# Nanobody design review: nucleoside diphosphate kinase regulator

The target, a nucleoside diphosphate kinase regulator from Alphaproteobacteria: MFSTQTQSTQALPAIYVTEADFEILSNLADAAAGRAPGGRVLAEEMARAVIVEPSEAPRPFVRIGSRVAFQDLSNAQTRDVRISLPRDASIDDNRISVLSPVGAALIGLTAGEAFHWTDPEGRSRGVRVLSVRD

The starting nanobody (VHH): EVQLVESGGGLVQPGGSLRLSCAASGFTFGSYQSSWVRQAPGKGLEWIGRINTKGKTYYNPSLKSLVTISRDNSKNTLYLQMNSLRAEDTATYYCATIIVDDELGTSIQYWGQGTTVTVSS

Computed backbone of the complex, before any changes:
Amino acid sequence: MFSTQTQSTQALPAIYVTEADFEILSNLADAAAGRAPGGRVLAEEMARAVIVEPSEAPRPFVRIGSRVAFQDLSNAQTRDVRISLPRDASIDDNRISVLSPVGAALIGLTAGEAFHWTDPEGRSRGVRVLSVRD
Amino acid sequence: EVQLVESGGGLVQPGGSLRLSCAASGFTFGSYQSSWVRQAPGKGLEWIGRINTKGKTYYNPSLKSLVTISRDNSKNTLYLQMNSLRAEDTATYYCATIIVDDELGTSIQYWGQGTTVTVSS
Repeated sequence: MFSTQTQSTQALPAIYVTEADFEILSNLADAAAGRAPGGRVLAEEMARAVIVEPSEAPRPFVRIGSRVAFQDLSNAQTRDVRISLPRDASIDDNRISVLSPVGAALIGLTAGEAFHWTDPEGRSRGVRVLSVRD
Repeated sequence: EVQLVESGGGLVQPGGSLRLSCAASGFTFGSYQSSWVRQAPGKGLEWIGRINTKGKTYYNPSLKSLVTISRDNSKNTLYLQMNSLRAEDTATYYCATIIVDDELGTSIQYWGQGTTVTVSS
């Protein structure tokens, strides 16, 4: 059920995505709806993402394969991870899936930006990007 | 004031074609990226495709052969052409535009209220 009154007029951090990643991430989000915790977040982000070549964005942005340092705003902990496709995710190698809640939230952000979402239990979650590398 | 108004929905027979329109006011489509999205009864949102500021289009692979997005800057109108329609294409169709503030690093997504397409005998 879609509502246009509660969310469509709020300013949010801009989300950037390459053409190749947009195709992949949109299809993953569609396929994962209801199956993976980050699928809804990813779908909402791709719905509003600006498709760019990397040089068109104001700064480096989180992509599939990016190494990201971020702060989890719920507990102030800092983590350094690599963003991966679901099949490549590995806790031992610090690779998190784009379909995880955190992976989905980080996609498309630039350093300094934060993103907030509500988890399935209604709790507020957030992350802040500290740095983005290849 | 930014507004988007979809039109062109209605009842169409299977195998038929339909062109939806989205008229914009308060901005020009050529300045921002815009999308078509649909929602079938009881289902979630499904993106259809997007057109960037340079006119390049991107489509959901599952719909790519069935749809075409175009824009007429002189009428400030976005279009969705749909062909070979089937019952599963019954949905409410929305246009949406992402307006970015480059200085703030923020965006606002605006949506229309939608136009309903029913594919039925």

Numbering is sequential along each chain and follows no antibody scheme. All structures and binding effects described here were computed, and however reasonable they look, none was measured.

The site had three main parts. The binder's CDR3 ran along the target's N-terminal loop, pairing backbones with Leu12 and Ala14. CDR1, CDR2 and the ends of CDR3 met the target segment from Met46 to Ile51. CDR2 and the framework also covered the target helix bearing Glu19, Phe22 and Glu23. Each candidate was made from, and compared with, the best design at that point, called the parent.

## Tyr58→His

Binder Tyr58, in CDR2, rested against target Glu19 and Ile51. Histidine here was expected to hurt, and the starting design remained the parent. His58 kept both contacts, reached target Phe22 and hydrogen-bonded to Glu19. However, binder Gln33 lost its packing against target Ile51, and binder Gln109 its bond to target Ala47. These mixed changes offered no clear explanation.

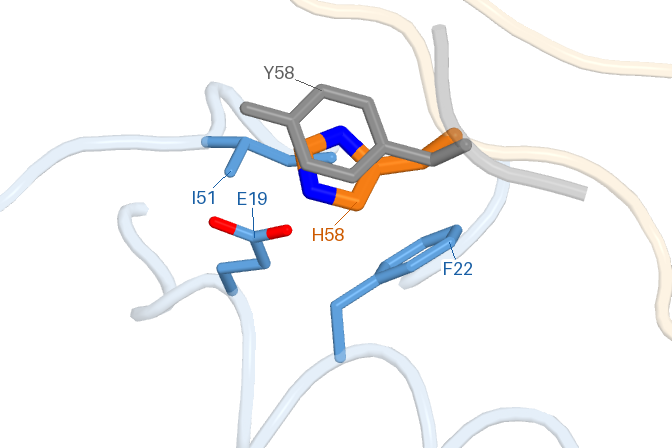
Tyr58→His, with the old side chain in gray, the new one in orange, and target Glu19, Phe22 and Ile51 in blue. Only one of the repeated predictions is pictured each time, with dashes for its possible hydrogen bonds; a bond that most other predictions lack is treated as absent in the text.

## Ile98→Glu

Binder Ile98, in CDR3, lay against target Arg48. The predicted effect of glutamate was about neutral, and the parent was kept. Glu98 still leaned on the arginine but formed no salt bridge, which may be why the complementary charge brought no benefit.

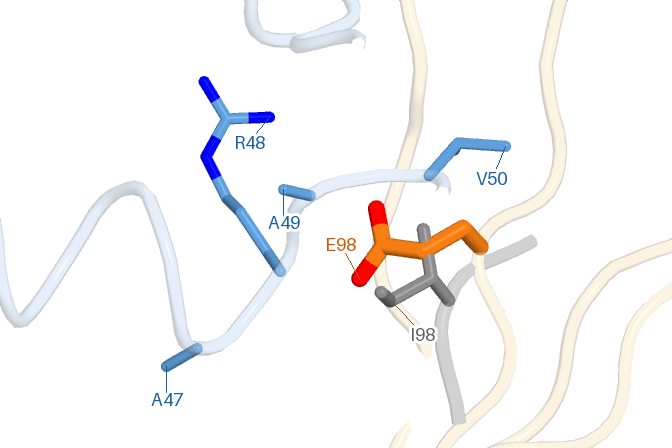
Ile98→Glu beside target Ala47, Arg48, Ala49 and Val50.

## Ile108→Tyr

Binder Ile108 touched Thr9 and Ala11 in the target's N-terminal loop. The mutation to tyrosine was expected to hurt and was dropped. The ring retained only the Ala11 contact, and nearby binder Thr106 lost its hold on target Leu12. A long aromatic side chain probably fitted this loop less well than a compact aliphatic one.

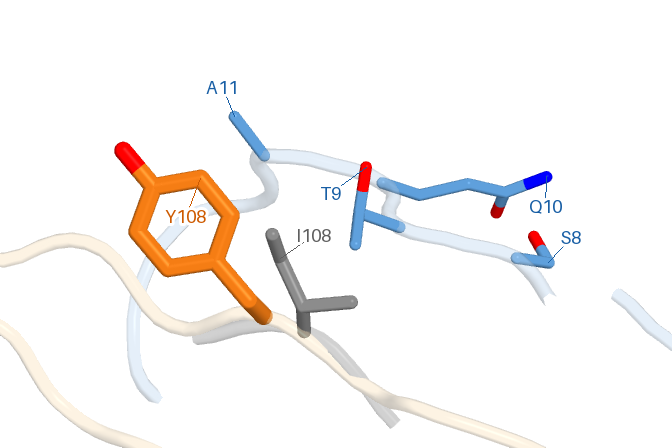
Ile108→Tyr along the target loop from Ser8 to Ala11.

## Gln33→Val

In CDR1, binder Gln33 sat against target Val50 and Ile51 and hydrogen-bonded to the Ile51 backbone. The predicted effect of valine was strongly negative, so the parent stood. No reliable binding arrangement emerged. Valine is shorter and has no amide, so losing the bond to the target backbone was a likely cause.

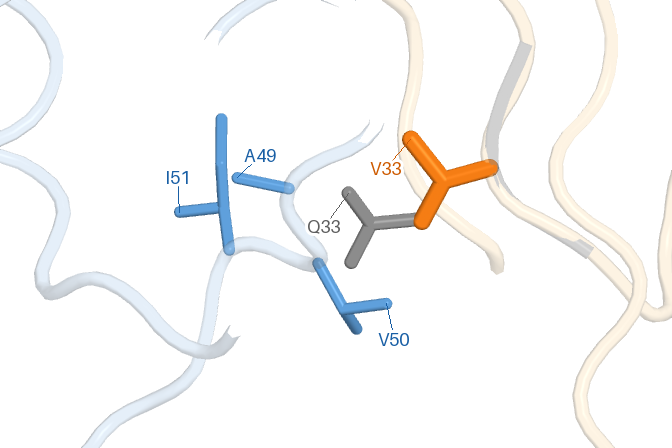
Gln33→Val overlaid on the parent's pose, near target Ala49, Val50 and Ile51.

## Ile98→Phe/Ser107→Ile

Both binder positions met target Arg48, Ile98 through packing and Ser107 through a hydrogen bond. Ser107 also paired backbones with target Leu12 and touched Ala14. Together the mutations were expected to hurt severely, and neither was kept. The binder could not be placed with confidence. Crowding around the arginine was plausible, but the two effects could not be separated.

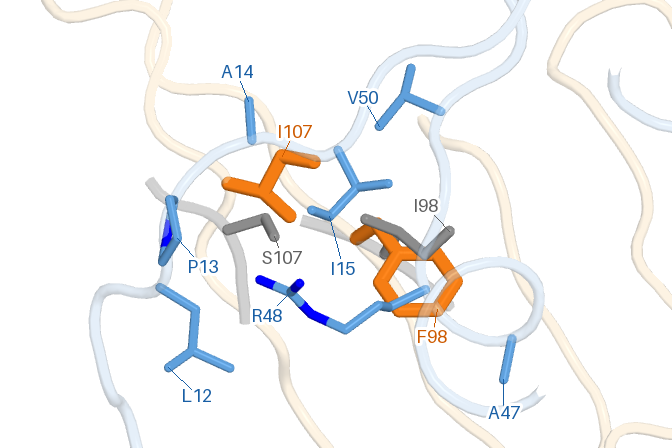
Ile98→Phe/Ser107→Ile among target residues including Leu12, Ala14 and Arg48.

## Ser107→Leu

This candidate changed only binder Ser107, the link between target Leu12, Ala14 and Arg48. The predicted effect was strongly negative, and serine stayed. The modelled complex was too uncertain for its contacts to be read. Leucine lacks the hydroxyl that can bond to the arginine, and its bulk may have pushed the paired backbones apart.

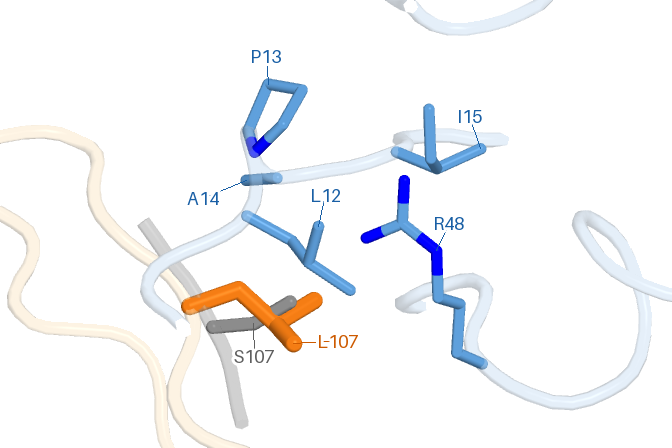
Ser107→Leu next to target Leu12, Pro13, Ala14 and Arg48.

## Tyr58→Arg/Ile98→Tyr

In the parent, binder Tyr58 contacted target Glu19 and Ile51, while binder Ile98 contacted target Arg48. This pair was expected to hurt badly and was set aside. No dependable pose was found. Arginine could in principle pair with the glutamate, but the loss of a ring at binder position 58, added bulk at 98, or both may have mattered more.

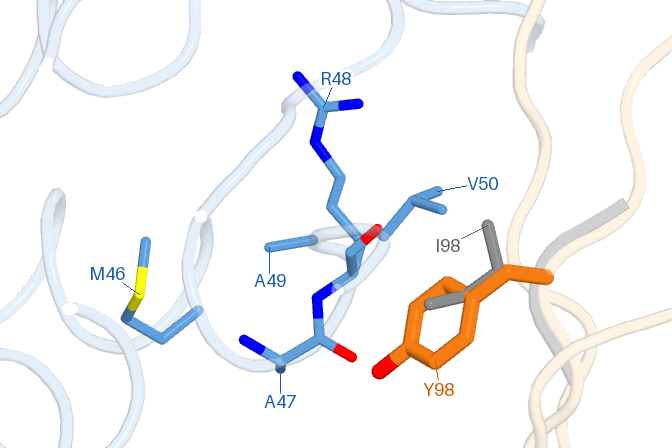
Ile98→Tyr overlaid on the parent's pose, beside the target segment from Met46 to Val50.

## Gln33→Ala/Gly105→Asn

Binder Gln33 held target Val50 and Ile51, and binder Gly105, in CDR3, shared a backbone hydrogen bond with target Ala14. The combined predicted effect was strongly negative, leaving the parent unchanged. There was no trustworthy complex to inspect. Alanine, like valine, removed the amide at position 33, although this candidate alone could not show which mutation was responsible.

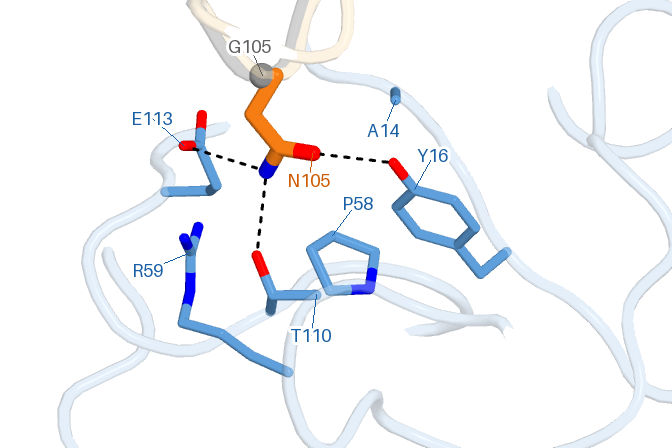
Gly105→Asn near target Ala14, Tyr16, Arg59, Thr110 and Glu113.

## Gly105→Asn

Here binder Gly105, whose only contact was its backbone bond to target Ala14, was mutated alone. Asparagine was expected to help, and this candidate became the parent.

Asn105 preserved the backbone bond, added hydrogen bonds to target Tyr16, Arg59, Thr110 and Glu113, and lay against Arg59. An amide both donates and accepts hydrogen bonds, which probably suited this patch of hydroxyls and mixed charges. The result also pointed to Gln33→Ala as the damaging half of the previous candidate.

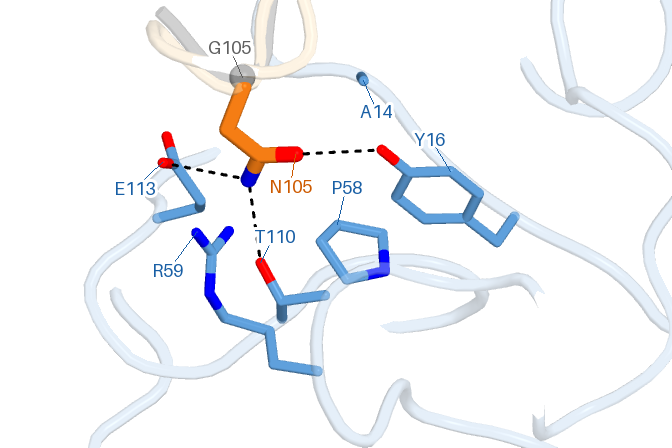
Gly105→Asn with target Ala14, Tyr16, Pro58, Arg59, Thr110 and Glu113.

## Tyr58→Ala/Thr106→Met

Binder Tyr58 spanned target Glu19 and Ile51, and binder Thr106 touched target Leu12. The predicted effect was negative, and neither mutation was carried forward.

Met106 spread over target Ala11, Leu12 and Pro13, but Ala58 reached only Glu19. Binder Arg50 gained a salt bridge to that glutamate while losing target Phe22 and its bonds to the Met46 and Ala47 backbones. The ring at binder position 58 may have helped position Arg50, though neither mutation was tested alone.

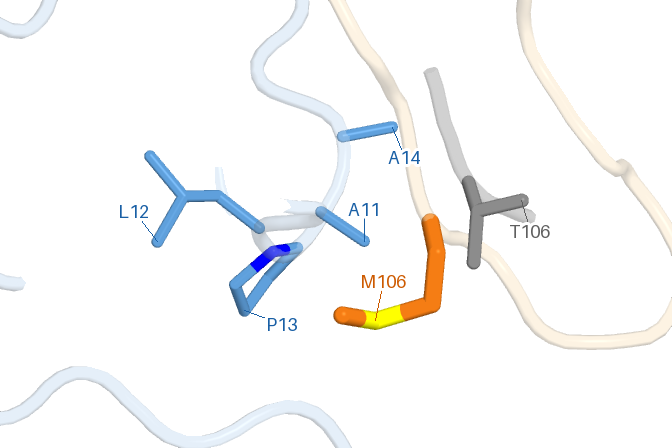
Thr106→Met against the target loop from Ala11 to Ala14.

## Ser107→Phe/Tyr110→Phe

Binder Ser107 bonded to target Leu12 and Arg48, whereas binder Tyr110 only grazed target Ser8 and Thr9. Phenylalanine at both positions was expected to hurt greatly, and the parent was retained. The binder's placement was unresolved. Suspicion fell on position 107, which had the closer contacts and the larger chemical change.

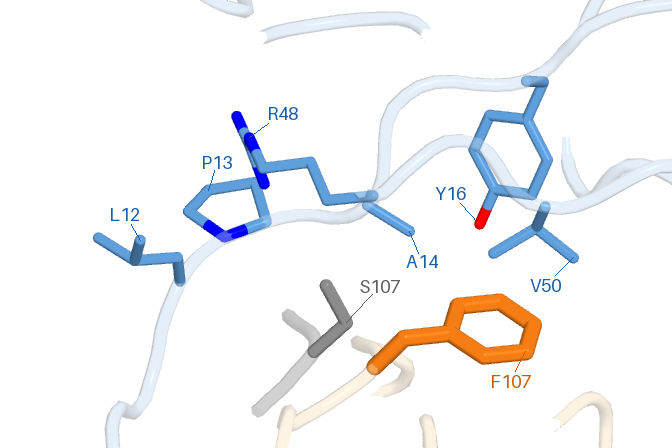
Ser107→Phe among target Leu12, Ala14, Tyr16, Arg48 and Val50.

## Ser107→Phe

Binder Ser107, set between target Leu12, Ala14 and Arg48, was next replaced with binder Tyr110 left intact. The predicted effect was strongly negative, and the mutation was discarded. Again no credible pose emerged. This change was thus enough to cause a large loss, plausibly by putting a ring where a small hydroxyl group had fitted.

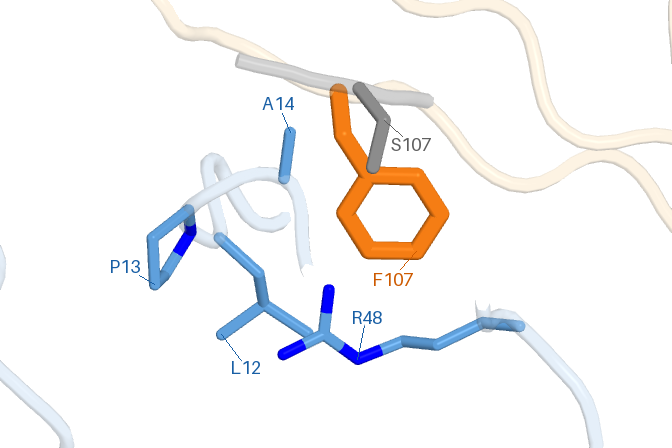
Ser107→Phe beside target Leu12, Pro13, Ala14 and Arg48.

## Val100→Ala/Ser107→Thr

Binder Val100 brushed target Ala14 and Val50, while binder Ser107 tied the target's N-terminal loop to Arg48. These mutations were expected to hurt severely and were not adopted. The complex could not be modelled reliably. Threonine keeps a hydroxyl, so even its extra methyl group may have been too much at position 107, but a cost from Val100→Ala could not be excluded.

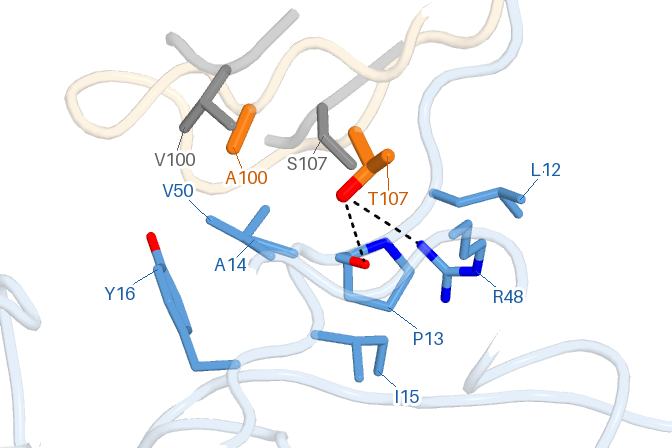
Val100→Ala/Ser107→Thr with target residues including Leu12, Ala14, Arg48 and Val50.

## Tyr58→Trp/Asn105→Tyr

Binder Tyr58 touched target Glu19 and Ile51, and binder Asn105 bonded to target Ala14, Tyr16, Arg59, Thr110 and Glu113. The pair was expected to make little difference, so the parent stayed.

Trp58 added contacts with target Phe22 and Glu23. Tyr105 kept the backbone bond and rested on target Pro58 and Arg59, but lost the other hydrogen bonds. Broader packing may have offset lost polar contacts, or each mutation may have been nearly neutral.

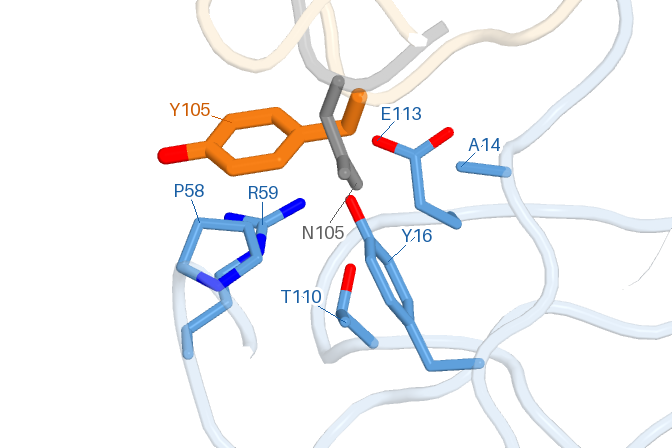
Asn105→Tyr near target Tyr16, Pro58, Arg59, Thr110 and Glu113.

## Gln33→Asp

Binder Gln33 lay across target Val50 and Ile51, bonding to the latter's backbone. Aspartate had a strongly negative predicted effect, and glutamine was kept. Asp33 scarcely reached Ile51 and no longer bonded to it. Together with the valine and alanine candidates, this suggested that polarity alone was insufficient and that the position needed glutamine's length and neutral amide.

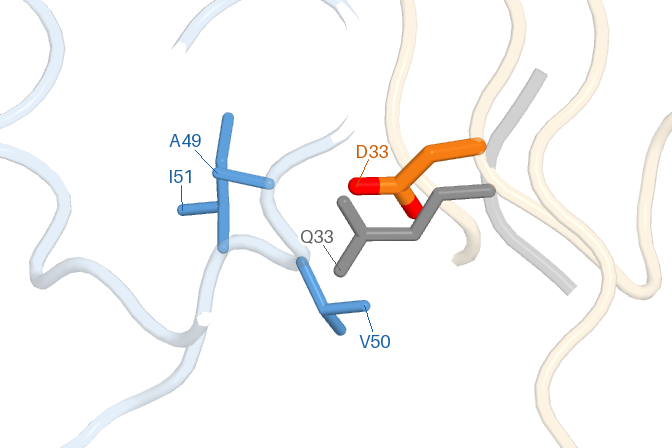
Gln33→Asp facing target Ala49, Val50 and Ile51.

## Tyr58→Phe/Asp102→Tyr

Binder Tyr58 met target Glu19 and Ile51, while binder Asp102, in CDR3, had no consistent partner on the target. The predicted effect was positive, and this candidate became the parent.

Phe58 kept the old contacts and added target Phe22 and Glu23. Tyr102 settled against target Tyr16, as did binder Asn105. Binder Val100 and Thr106 gained contacts with target Val50 and Ala11, respectively. The extra packing apparently outweighed several losses, including the salt bridge from binder Lys54 to target Glu56. Neither mutation could be credited separately.

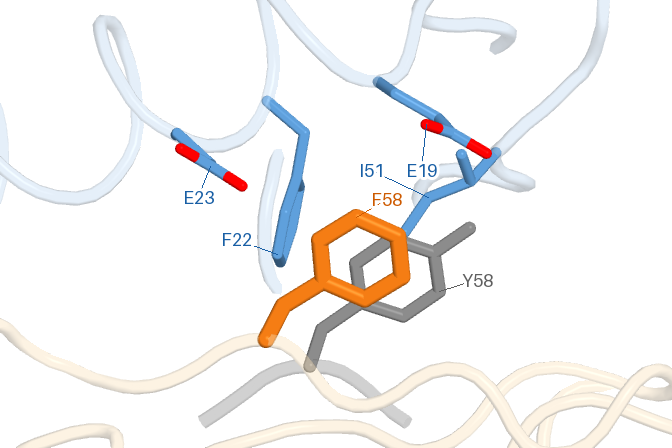
Tyr58→Phe against target Glu19, Phe22, Glu23 and Ile51.

## Tyr102→Ser

Binder Tyr102 leaned on target Tyr16. Serine was expected to hurt, so tyrosine remained. Ser102 made no lasting contact, and the packing recently gained by binder Val100, Asn105 and Thr106 disappeared, although the Lys54 salt bridge returned. With binder Phe58 unchanged, this suggested that the ring at 102 contributed in its own right, perhaps by steadying CDR3 against the target.

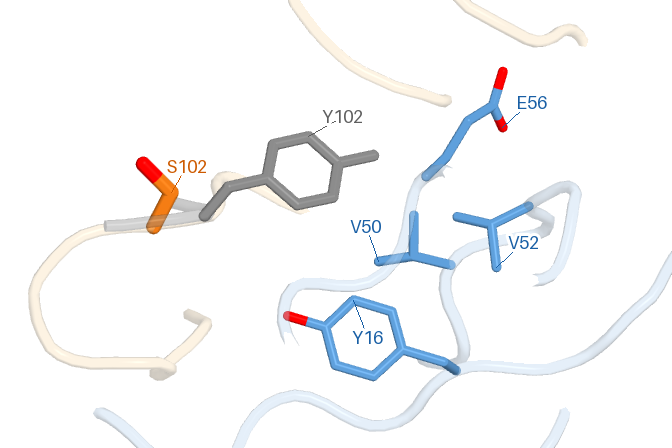
Tyr102→Ser near target Tyr16, Val50, Val52 and Glu56.

## Tyr58→Phe/Asp102→Tyr/Gly105→Asn

The best design overall carried these three mutations: EVQLVESGGGLVQPGGSLRLSCAASGFTFGSYQSSWVRQAPGKGLEWIGRINTKGKTFYNPSLKSLVTISRDNSKNTLYLQMNSLRAEDTATYYCATIIVDYELNTSIQYWGQGTTVTVSS

Its predicted binding was far better than that of the starting nanobody, and its interface was modelled with moderate confidence.

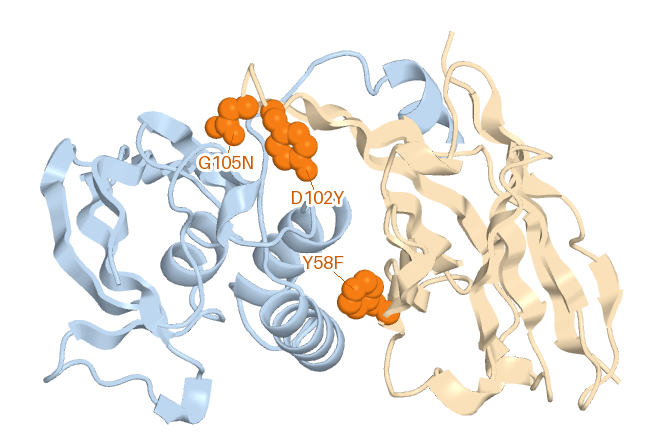
The whole final complex, with the target in pale blue, the binder in pale orange and the side chains that differ from the start as orange spheres.

## What this target wants from a binder

The predictions favored a binder anchored to the target's exposed backbone. Binder Gln33 bonded to target Ile51, binder Arg50 to target Met46, Ala47 and Ala49, and binder positions 105 and 107 paired with target Ala14 and Leu12. Glutamine's long, neutral amide was preferred at 33 and a small serine at 107, since every candidate that altered either was expected to hurt severely. Binder Arg50, Trp47 and Gln109 also carried contacts but were never varied.

Around those anchors, the predictions favored asparagine at binder position 105 for the target's polar patch, and an aromatic ring at 102 against target Tyr16. At binder position 58 they leaned toward a large hydrophobic ring over target Phe22 and Ile51, although phenylalanine was never tested alone. Isoleucine was preferred to tyrosine at binder position 108, while 98 accepted isoleucine or glutamate.

The clearest changes to avoid in the binder were shorter side chains at 33 and added bulk at 107, followed by histidine at 58. Alanine or arginine at 58 and aromatic residues at 98 also appeared unfavorable in the predictions, but were seen only alongside other mutations.